Mutations in a nanobody designed against YaaA

The target is the S4 domain-containing protein YaaA from a Bacillota bacterium: MSKEVKNIIIHTDYITLGQLLKFADVVMEGGEAKAYLASSKILVNGIEENRRGKKIRSGDTIELPEMVIQISHQ

The starting nanobody, numbered sequentially along its chain, is: QVQLQESGGGLVQAGGSLRLSCAASGSLSGDYRIGWYRQAPGKQRELLASITDGGFIKYADSVKDRFTISRDNAKNTVYLQINSLKPEDTAVYYCNSKLLISGSSIKEYWGQGTQVTVSS

Predicted structure:
Amino acid sequence: MSKEVKNIIIHTDYITLGQLLKFADVVMEGGEAKAYLASSKILVNGIEENRRGKKIRSGDTIELPEMVIQISHQ
Amino acid sequence: QVQLQESGGGLVQAGGSLRLSCAASGSLSGDYRIGWYRQAPGKQRELLASITDGGFIKYADSVKDRFTISRDNAKNTVYLQINSLKPEDTAVYYCNSKLLISGSSIKEYWGQGTQVTVSS
């Protein structure tokens, strides 16, 4: 099955990967973000990423096991 | 500060519907997400649906065919239409907001909850 692609618009210069997971309701708490990243294959622009603090900016694409998130700036 | 007030809960027969309202007041601007959660006794709180200021919507798989989230920006109110209700939907339903304060900081607010009770 192809993954659902969803667009998230932000007004800030960036969102960290951990906060993006919380903001998109992939996890409920920041501590869950660390565990989620440790147990899942996450790609940022096609490159594997496991750091909660990775800065995500407009134009970035984040592939999760369950969905693809595309980031836009307002 | 954001204040959230849920309404629209109550007692309903199985198969019925309710529309829950989450009225937001205070400083709700910028990047934010309003979500609906529920918690039944002895269970963990679970996400049902959420909507961002930019229109990104997410549903839990368990409810995506029966629940619909919508927003009325003029009233600063987010709605959850809950249809085809079953006794297992009985829970306290909570409204939540997440505000992206900076790229590394989210401020979170919860409402008091509204009880939904579904009788067979």

All structures here are computer models, and the effects on binding are predicted from them rather than measured.

1. Introduced into the binder, arginine 33 to valine (CDR1), threonine 52 to serine (CDR2) and serine 104 to threonine (CDR3) improve predicted affinity. Val33 gives up arginine's salt bridge to target Asp25 and hydrogen bond to the Phe23 backbone, but still packs against Phe23. Ser52 loses touch with that ring, while Thr104 adds contact with target Tyr14. The gain cannot be assigned to one mutation, and all three are carried forward.

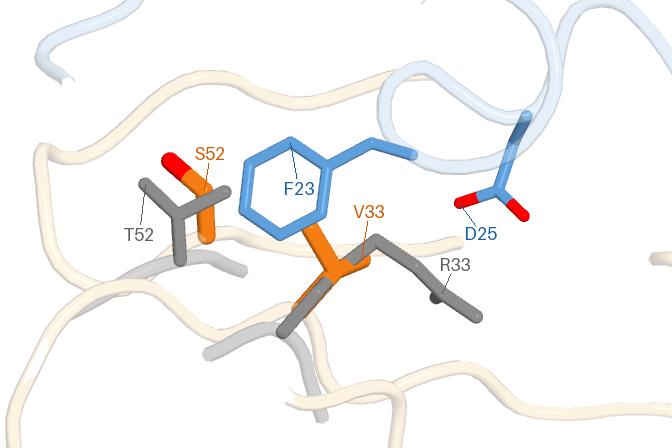
Arginine 33 to valine and threonine 52 to serine near target Phe23 and Asp25, with old side chains gray, new ones orange and target residues blue. Dashes in these pictures mark polar contacts in a single prediction; the description keeps to bonds found in a majority of the models.

2. With the best design so far as the baseline, threonine 104 to aspartate and glutamate 108 to threonine, both in CDR3, raise predicted affinity. Asp104 keeps the backbone hydrogen bond to target Gln19 but no longer packs on Tyr14, and Thr108 forfeits a salt bridge to target Lys22. These contacts do not explain the gain. Both mutations are kept.

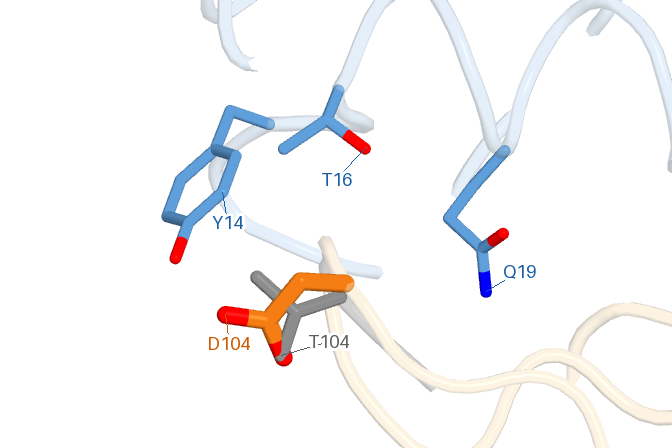
Threonine 104 to aspartate beside target Tyr14, Thr16 and Gln19.

3. As long as aspartate 31 to tyrosine (CDR1) and glycine 103 to serine (CDR3) are included, the binder is expected to fall far short of the best design so far. Asp31 hydrogen-bonds to the side chain and backbone of target His11 and touches Ile10 and Phe23, whereas the bulkier tyrosine lies against Ile9 and Gln74. Ser103 retains the backbone pairing with target Thr16 and adds a bond to Tyr14, so the displacement at position 31 seems the likelier cause.

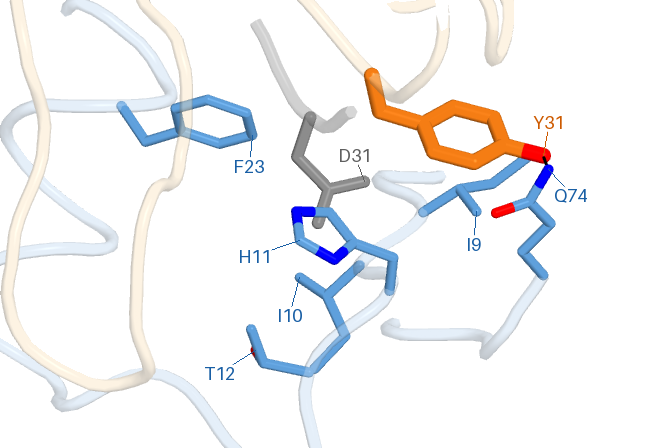
Aspartate 31 to tyrosine among target Ile9, Ile10, His11, Phe23 and Gln74.

4. Serine 50 to valine, in CDR2, severely compromises predicted affinity. The serine hydroxyl hydrogen-bonds to target Asp25, against which valine can only pack. Covering a carboxylate while removing its polar partner is generally costly, and this lone mutation suggests that it is so here.

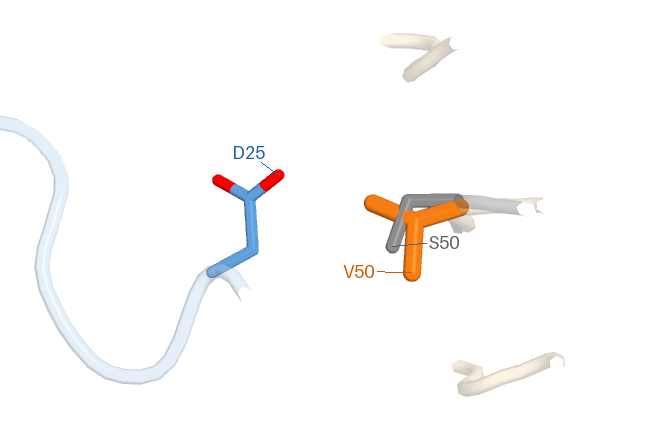
Serine 50 to valine next to target Asp25.

5. Against the same baseline, glycine 103 to asparagine, serine 105 to asparagine and isoleucine 106 to threonine, all in CDR3, sharply lower predicted affinity. No reliable binding arrangement emerges. Ser105 only grazes the target, but Gly103 pairs with the backbone of target Thr16 and Ile106 rests on Gln19, Lys22 and Phe23, making these the more plausible sites of damage.

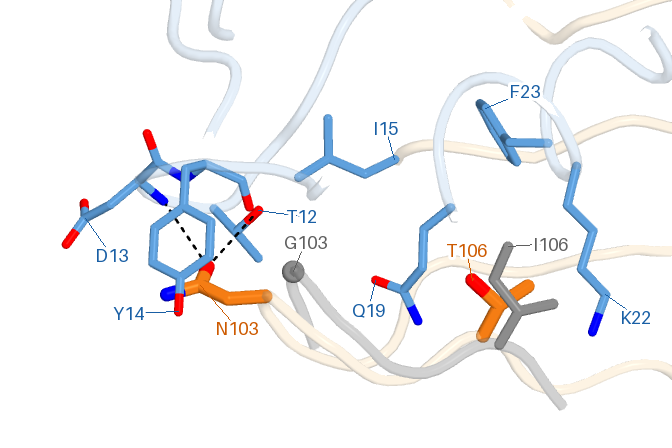
Glycine 103 to asparagine and isoleucine 106 to threonine near target Tyr14, Ile15, Gln19, Lys22 and Phe23.

6. With leucine 100 to phenylalanine and aspartate 104 to serine in CDR3, the binder is predicted to underperform the best design so far by a wide margin, and its placement becomes uncertain. Leu100 fits among target Ile10, Thr12, Ile15 and Phe23, where a rigid ring may be too large. Serine already occupies position 104 in the starting design, which points suspicion toward the phenylalanine.

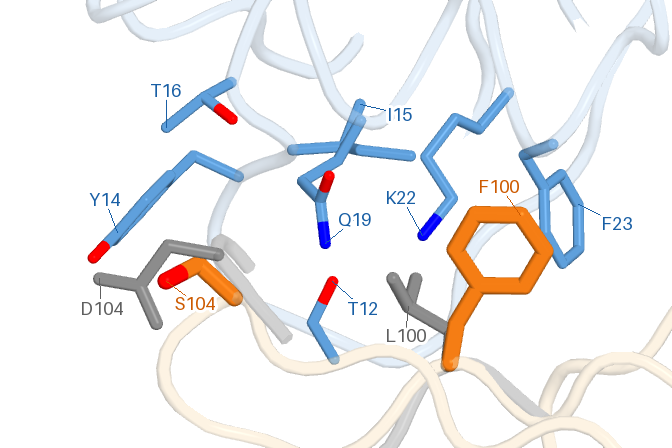
Leucine 100 to phenylalanine and aspartate 104 to serine, laid onto the earlier pose near target Ile15, Gln19 and Phe23.

7. Introducing leucine 100 to tryptophan, serine 105 to proline and isoleucine 106 to valine greatly weakens modelled binding, with no dependable pose. Tryptophan may overfill the space between target Ile15 and Phe23, proline restricts the CDR3 backbone, and valine offers Phe23 less surface. Their effects cannot be separated.

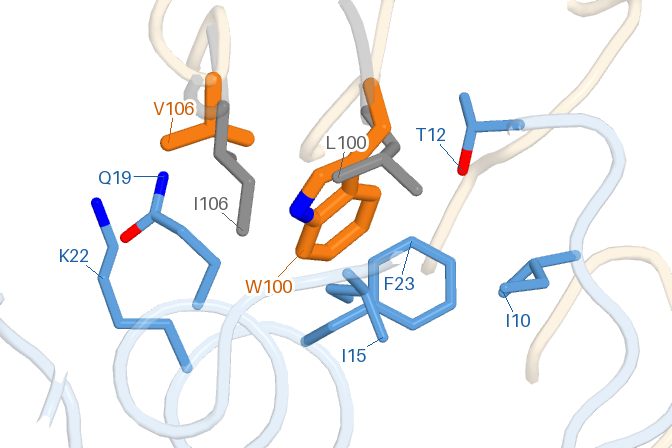
Leucine 100 to tryptophan and isoleucine 106 to valine, laid onto the earlier pose near target Ile10, Ile15, Lys22 and Phe23.

8. Relative to the best design so far, isoleucine 57 to threonine (CDR2), leucine 100 to methionine and isoleucine 106 to valine lower predicted affinity. Position 57 loses its backbone hydrogen bond to target Lys6, and Met100 keeps leucine's hydrophobic partners but misses target Thr12. Val106 retains its packing and forms backbone bonds to target Gln19 and Lys22, while Asp104 loses its bond to Gln19. Similar nonpolar side chains thus appear able to preserve the pose, though the combination is not kept.

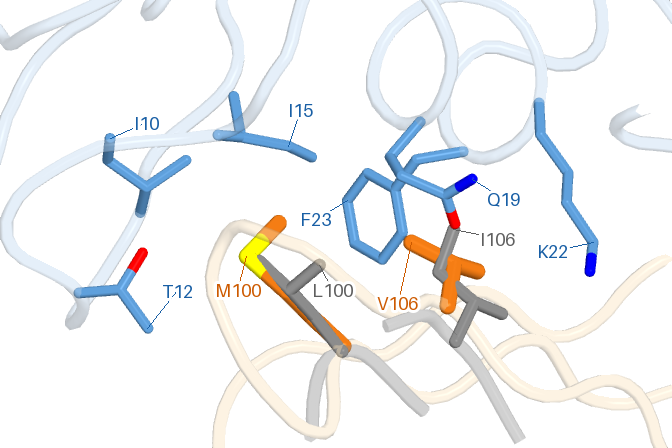
Leucine 100 to methionine and isoleucine 106 to valine against target Ile10, Thr12, Ile15, Gln19 and Phe23.

9. A binder carrying phenylalanine 56 to leucine (CDR2) and aspartate 104 to serine is expected to trail the best design so far considerably. The Phe56 ring spans target Lys6, Ile8 and Ala24, but leucine reaches only Lys6. Ser104 still bonds to target Gln19 and also to Tyr14, so the lost aromatic coverage is the more probable explanation.

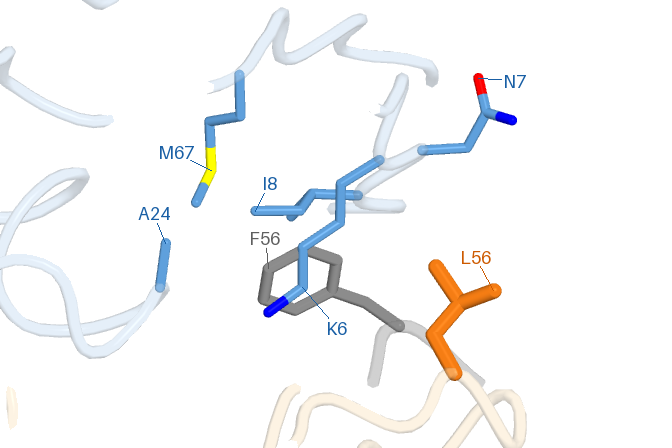
Phenylalanine 56 to leucine beside target Lys6, Ile8 and Ala24.

10. Valine 33 to glutamate with aspartate 53 to serine (CDR2) gives a much poorer predicted affinity. Glu33 still touches target Phe23 and gains a salt bridge to Lys6, but brings negative charge close to Asp25. Repulsion there may outweigh the new ion pair. Position 53 loses only a marginal contact with target His11.

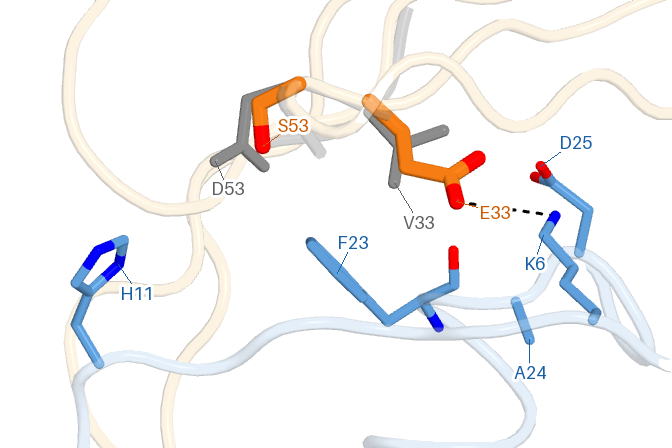
Valine 33 to glutamate and aspartate 53 to serine near target Lys6, His11, Phe23 and Asp25.

11. From the unchanged baseline, leucine 100 to lysine and isoleucine 106 to leucine steeply reduce predicted affinity, and the binder finds no convincing position. Lysine would put a charge into the largely hydrophobic patch of target Ile10, Ile15 and Phe23. The different branching of Leu106 may also fit less well.

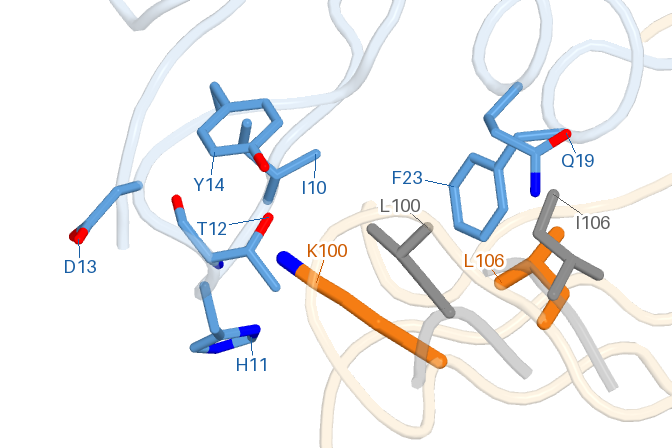
Leucine 100 to lysine and isoleucine 106 to leucine, laid onto the earlier pose near target Ile10, Gln19 and Phe23.

12. When glycine 54 to serine (CDR2) and glycine 103 to threonine are included, the binder is predicted to do far worse than the best design so far, and its pose is unresolved. Gly54 makes no lasting target contact, while Gly103 pairs backbone to backbone with target Thr16. Either glycine may allow a loop shape or close approach that a larger residue hinders.

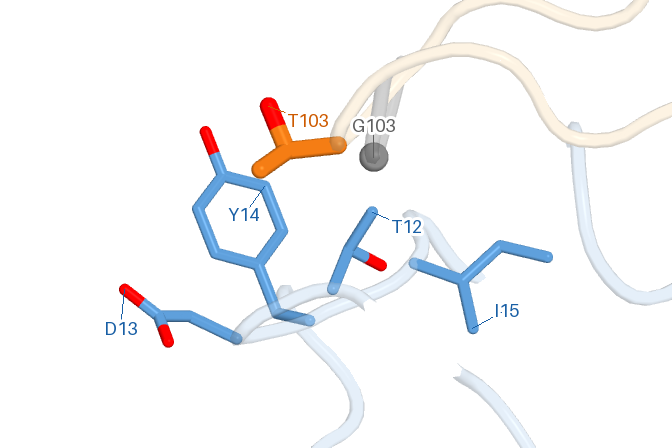
Glycine 103 to threonine near target Thr12, Asp13, Tyr14 and Ile15.

13. Introduced together, valine 33 to arginine, aspartate 104 to serine and threonine 108 to glutamate compromise predicted affinity. These starting residues restore the salt bridges to target Asp25 and Lys22, and Ser104 keeps the backbone bond to Gln19, although binder Asp31 loses contact with target Phe23. Extra ion pairs do not guarantee a better design, perhaps because charged groups must shed water to form them.

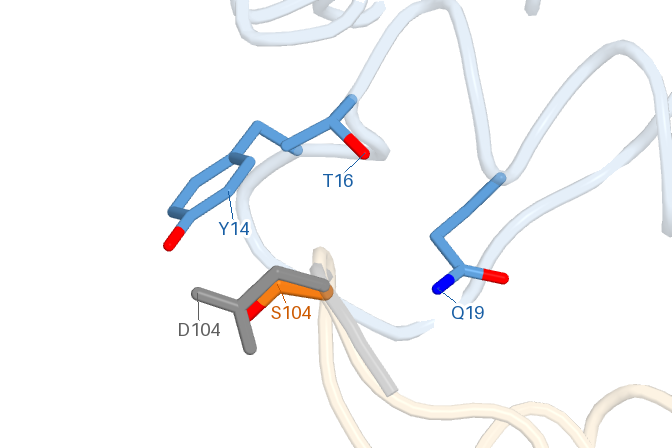
Aspartate 104 to serine beside target Tyr14, Thr16 and Gln19.

14. Compared with the best design so far, serine 50 to alanine, leucine 100 to phenylalanine and aspartate 104 to asparagine greatly lower predicted affinity and leave no trustworthy pose. Alanine removes the hydroxyl that bonds to target Asp25, and phenylalanine again may crowd the patch around Phe23. This agrees with rounds 4 and 6 but says little about Asn104.

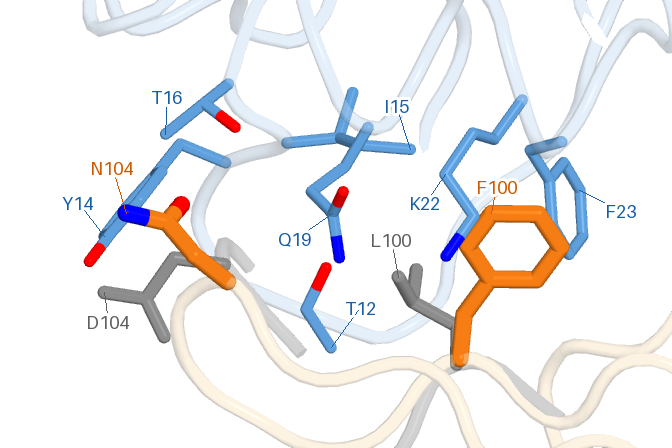
Leucine 100 to phenylalanine and aspartate 104 to asparagine, laid onto the earlier pose near target Ile15, Gln19 and Phe23.

15. With isoleucine 106 to threonine alone, the binder is expected to fall well below the best design so far, and it no longer docks reliably. Threonine is smaller and more polar, so it probably cannot replace the packing against target Gln19, Lys22 and Phe23. This mutation could by itself account for round 5.

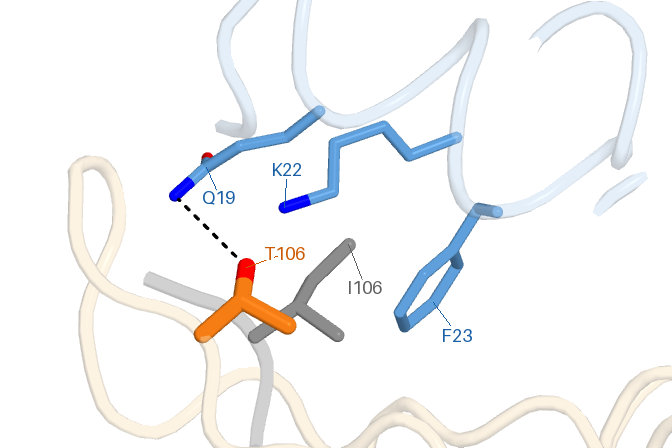
Isoleucine 106 to threonine facing target Gln19, Lys22 and Phe23.

16. Aspartate 53 to asparagine gives an improved predicted affinity and is carried forward. The aspartate only brushes target His11, and asparagine has no steady partner, so direct contacts do not explain the gain. Removing a negative charge near binder Asp31 may help, although the uncharged serine of round 10 did not rescue a design containing Glu33.

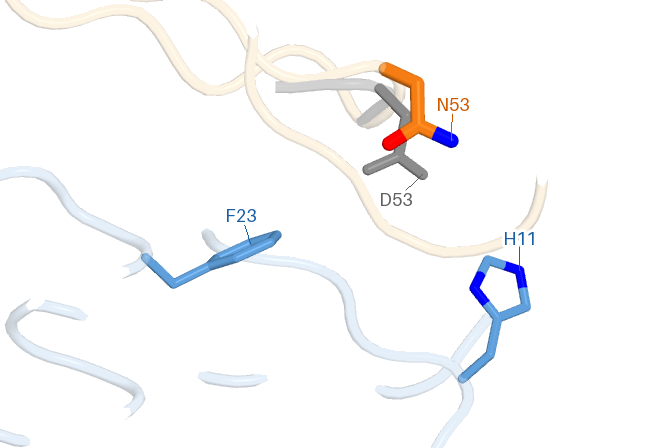
Aspartate 53 to asparagine near target His11 and Phe23.

17. On this new baseline, glycine 30 to lysine (CDR1) and phenylalanine 56 to tyrosine raise predicted affinity. Lys30 packs against target His11, which glycine does not steadily reach. Tyr56 preserves the ring's contacts with target Lys6, Ile8 and Ala24 and adds a hydrogen bond to the Ala24 backbone, while binder Lys58 loses its bond to the backbone of target Asp25 and its contact with Met67. Either mutation may supply the gain, and both are kept.

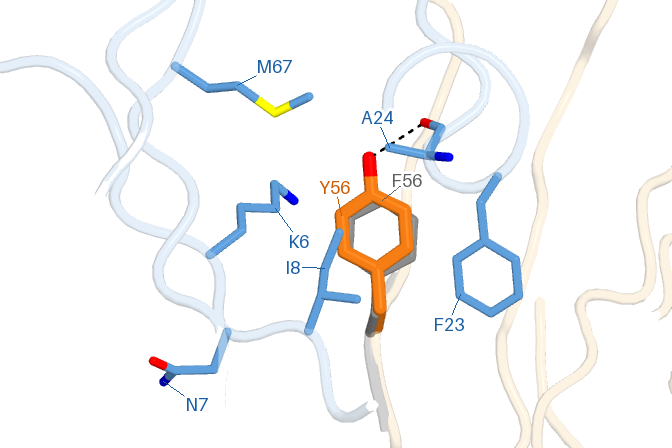
Phenylalanine 56 to tyrosine beside target Lys6, Ile8 and Ala24.

18. As long as tyrosine 32 to serine (CDR1) and tyrosine 56 to phenylalanine are included, the binder is predicted to underperform the best design so far heavily. Phe56 shifts from target Ile8 and Ala24 toward Glu4, and binder Lys30 and Asp31 lose contacts around target His11. Since Phe56 sits well in earlier designs, Tyr32 may be needed to brace CDR1, despite only grazing target Phe23.

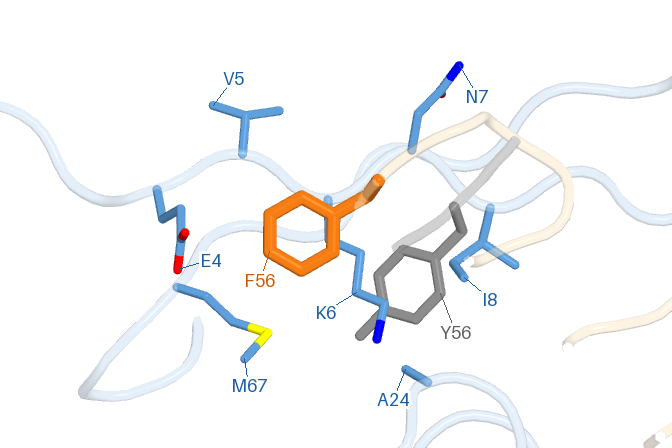
Tyrosine 56 to phenylalanine near target Glu4, Lys6, Ile8 and Ala24.

The best design overall comes from round 17, has a confidently modelled interface and is predicted to bind far better than the start. It differs from the start at Lys30, Val33, Ser52, Asn53, Tyr56, Asp104 and Thr108, and its sequence is: QVQLQESGGGLVQAGGSLRLSCAASGSLSKDYVIGWYRQAPGKQRELLASISNGGYIKYADSVKDRFTISRDNAKNTVYLQINSLKPEDTAVYYCNSKLLISGDSIKTYWGQGTQVTVSS

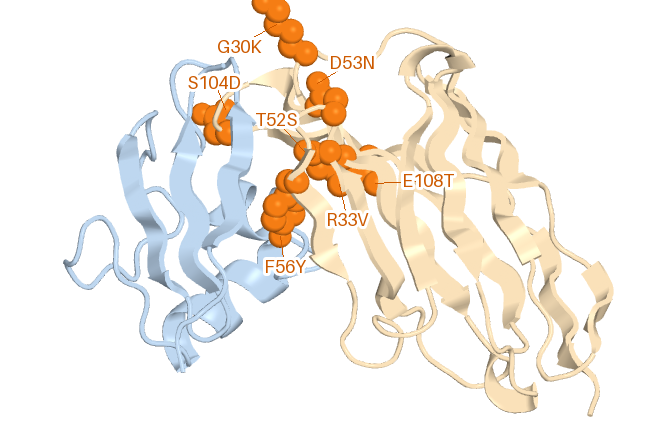
The final complex, with the target pale blue, the binder pale orange and side chains that differ from the start as orange spheres.

The predictions favor a binder that surrounds target Phe23 with medium-sized aliphatic side chains: Leu100, Ile106 and Val33. They favor polar partners for target Asp25, notably the Ser50 hydroxyl, alongside binder Tyr37 and Lys98. An aromatic residue at position 56, tyrosine in the best design, covers target Lys6, Ile8 and Ala24, while Asp31 hydrogen-bonds to target His11 with Lys30 packed alongside. Binder Gly103 and Asp104 hold CDR3 to target Thr16 and Gln19 through backbone bonds.

The predictions most directly disfavor valine at position 50 and threonine at 106. Combined mutations also argue against aromatic or charged residues at 100, an acid at 33, bulk at 31 or 103, and loss of the rings at 32 or 56. Salt bridges from positions 33 and 108 appear dispensable.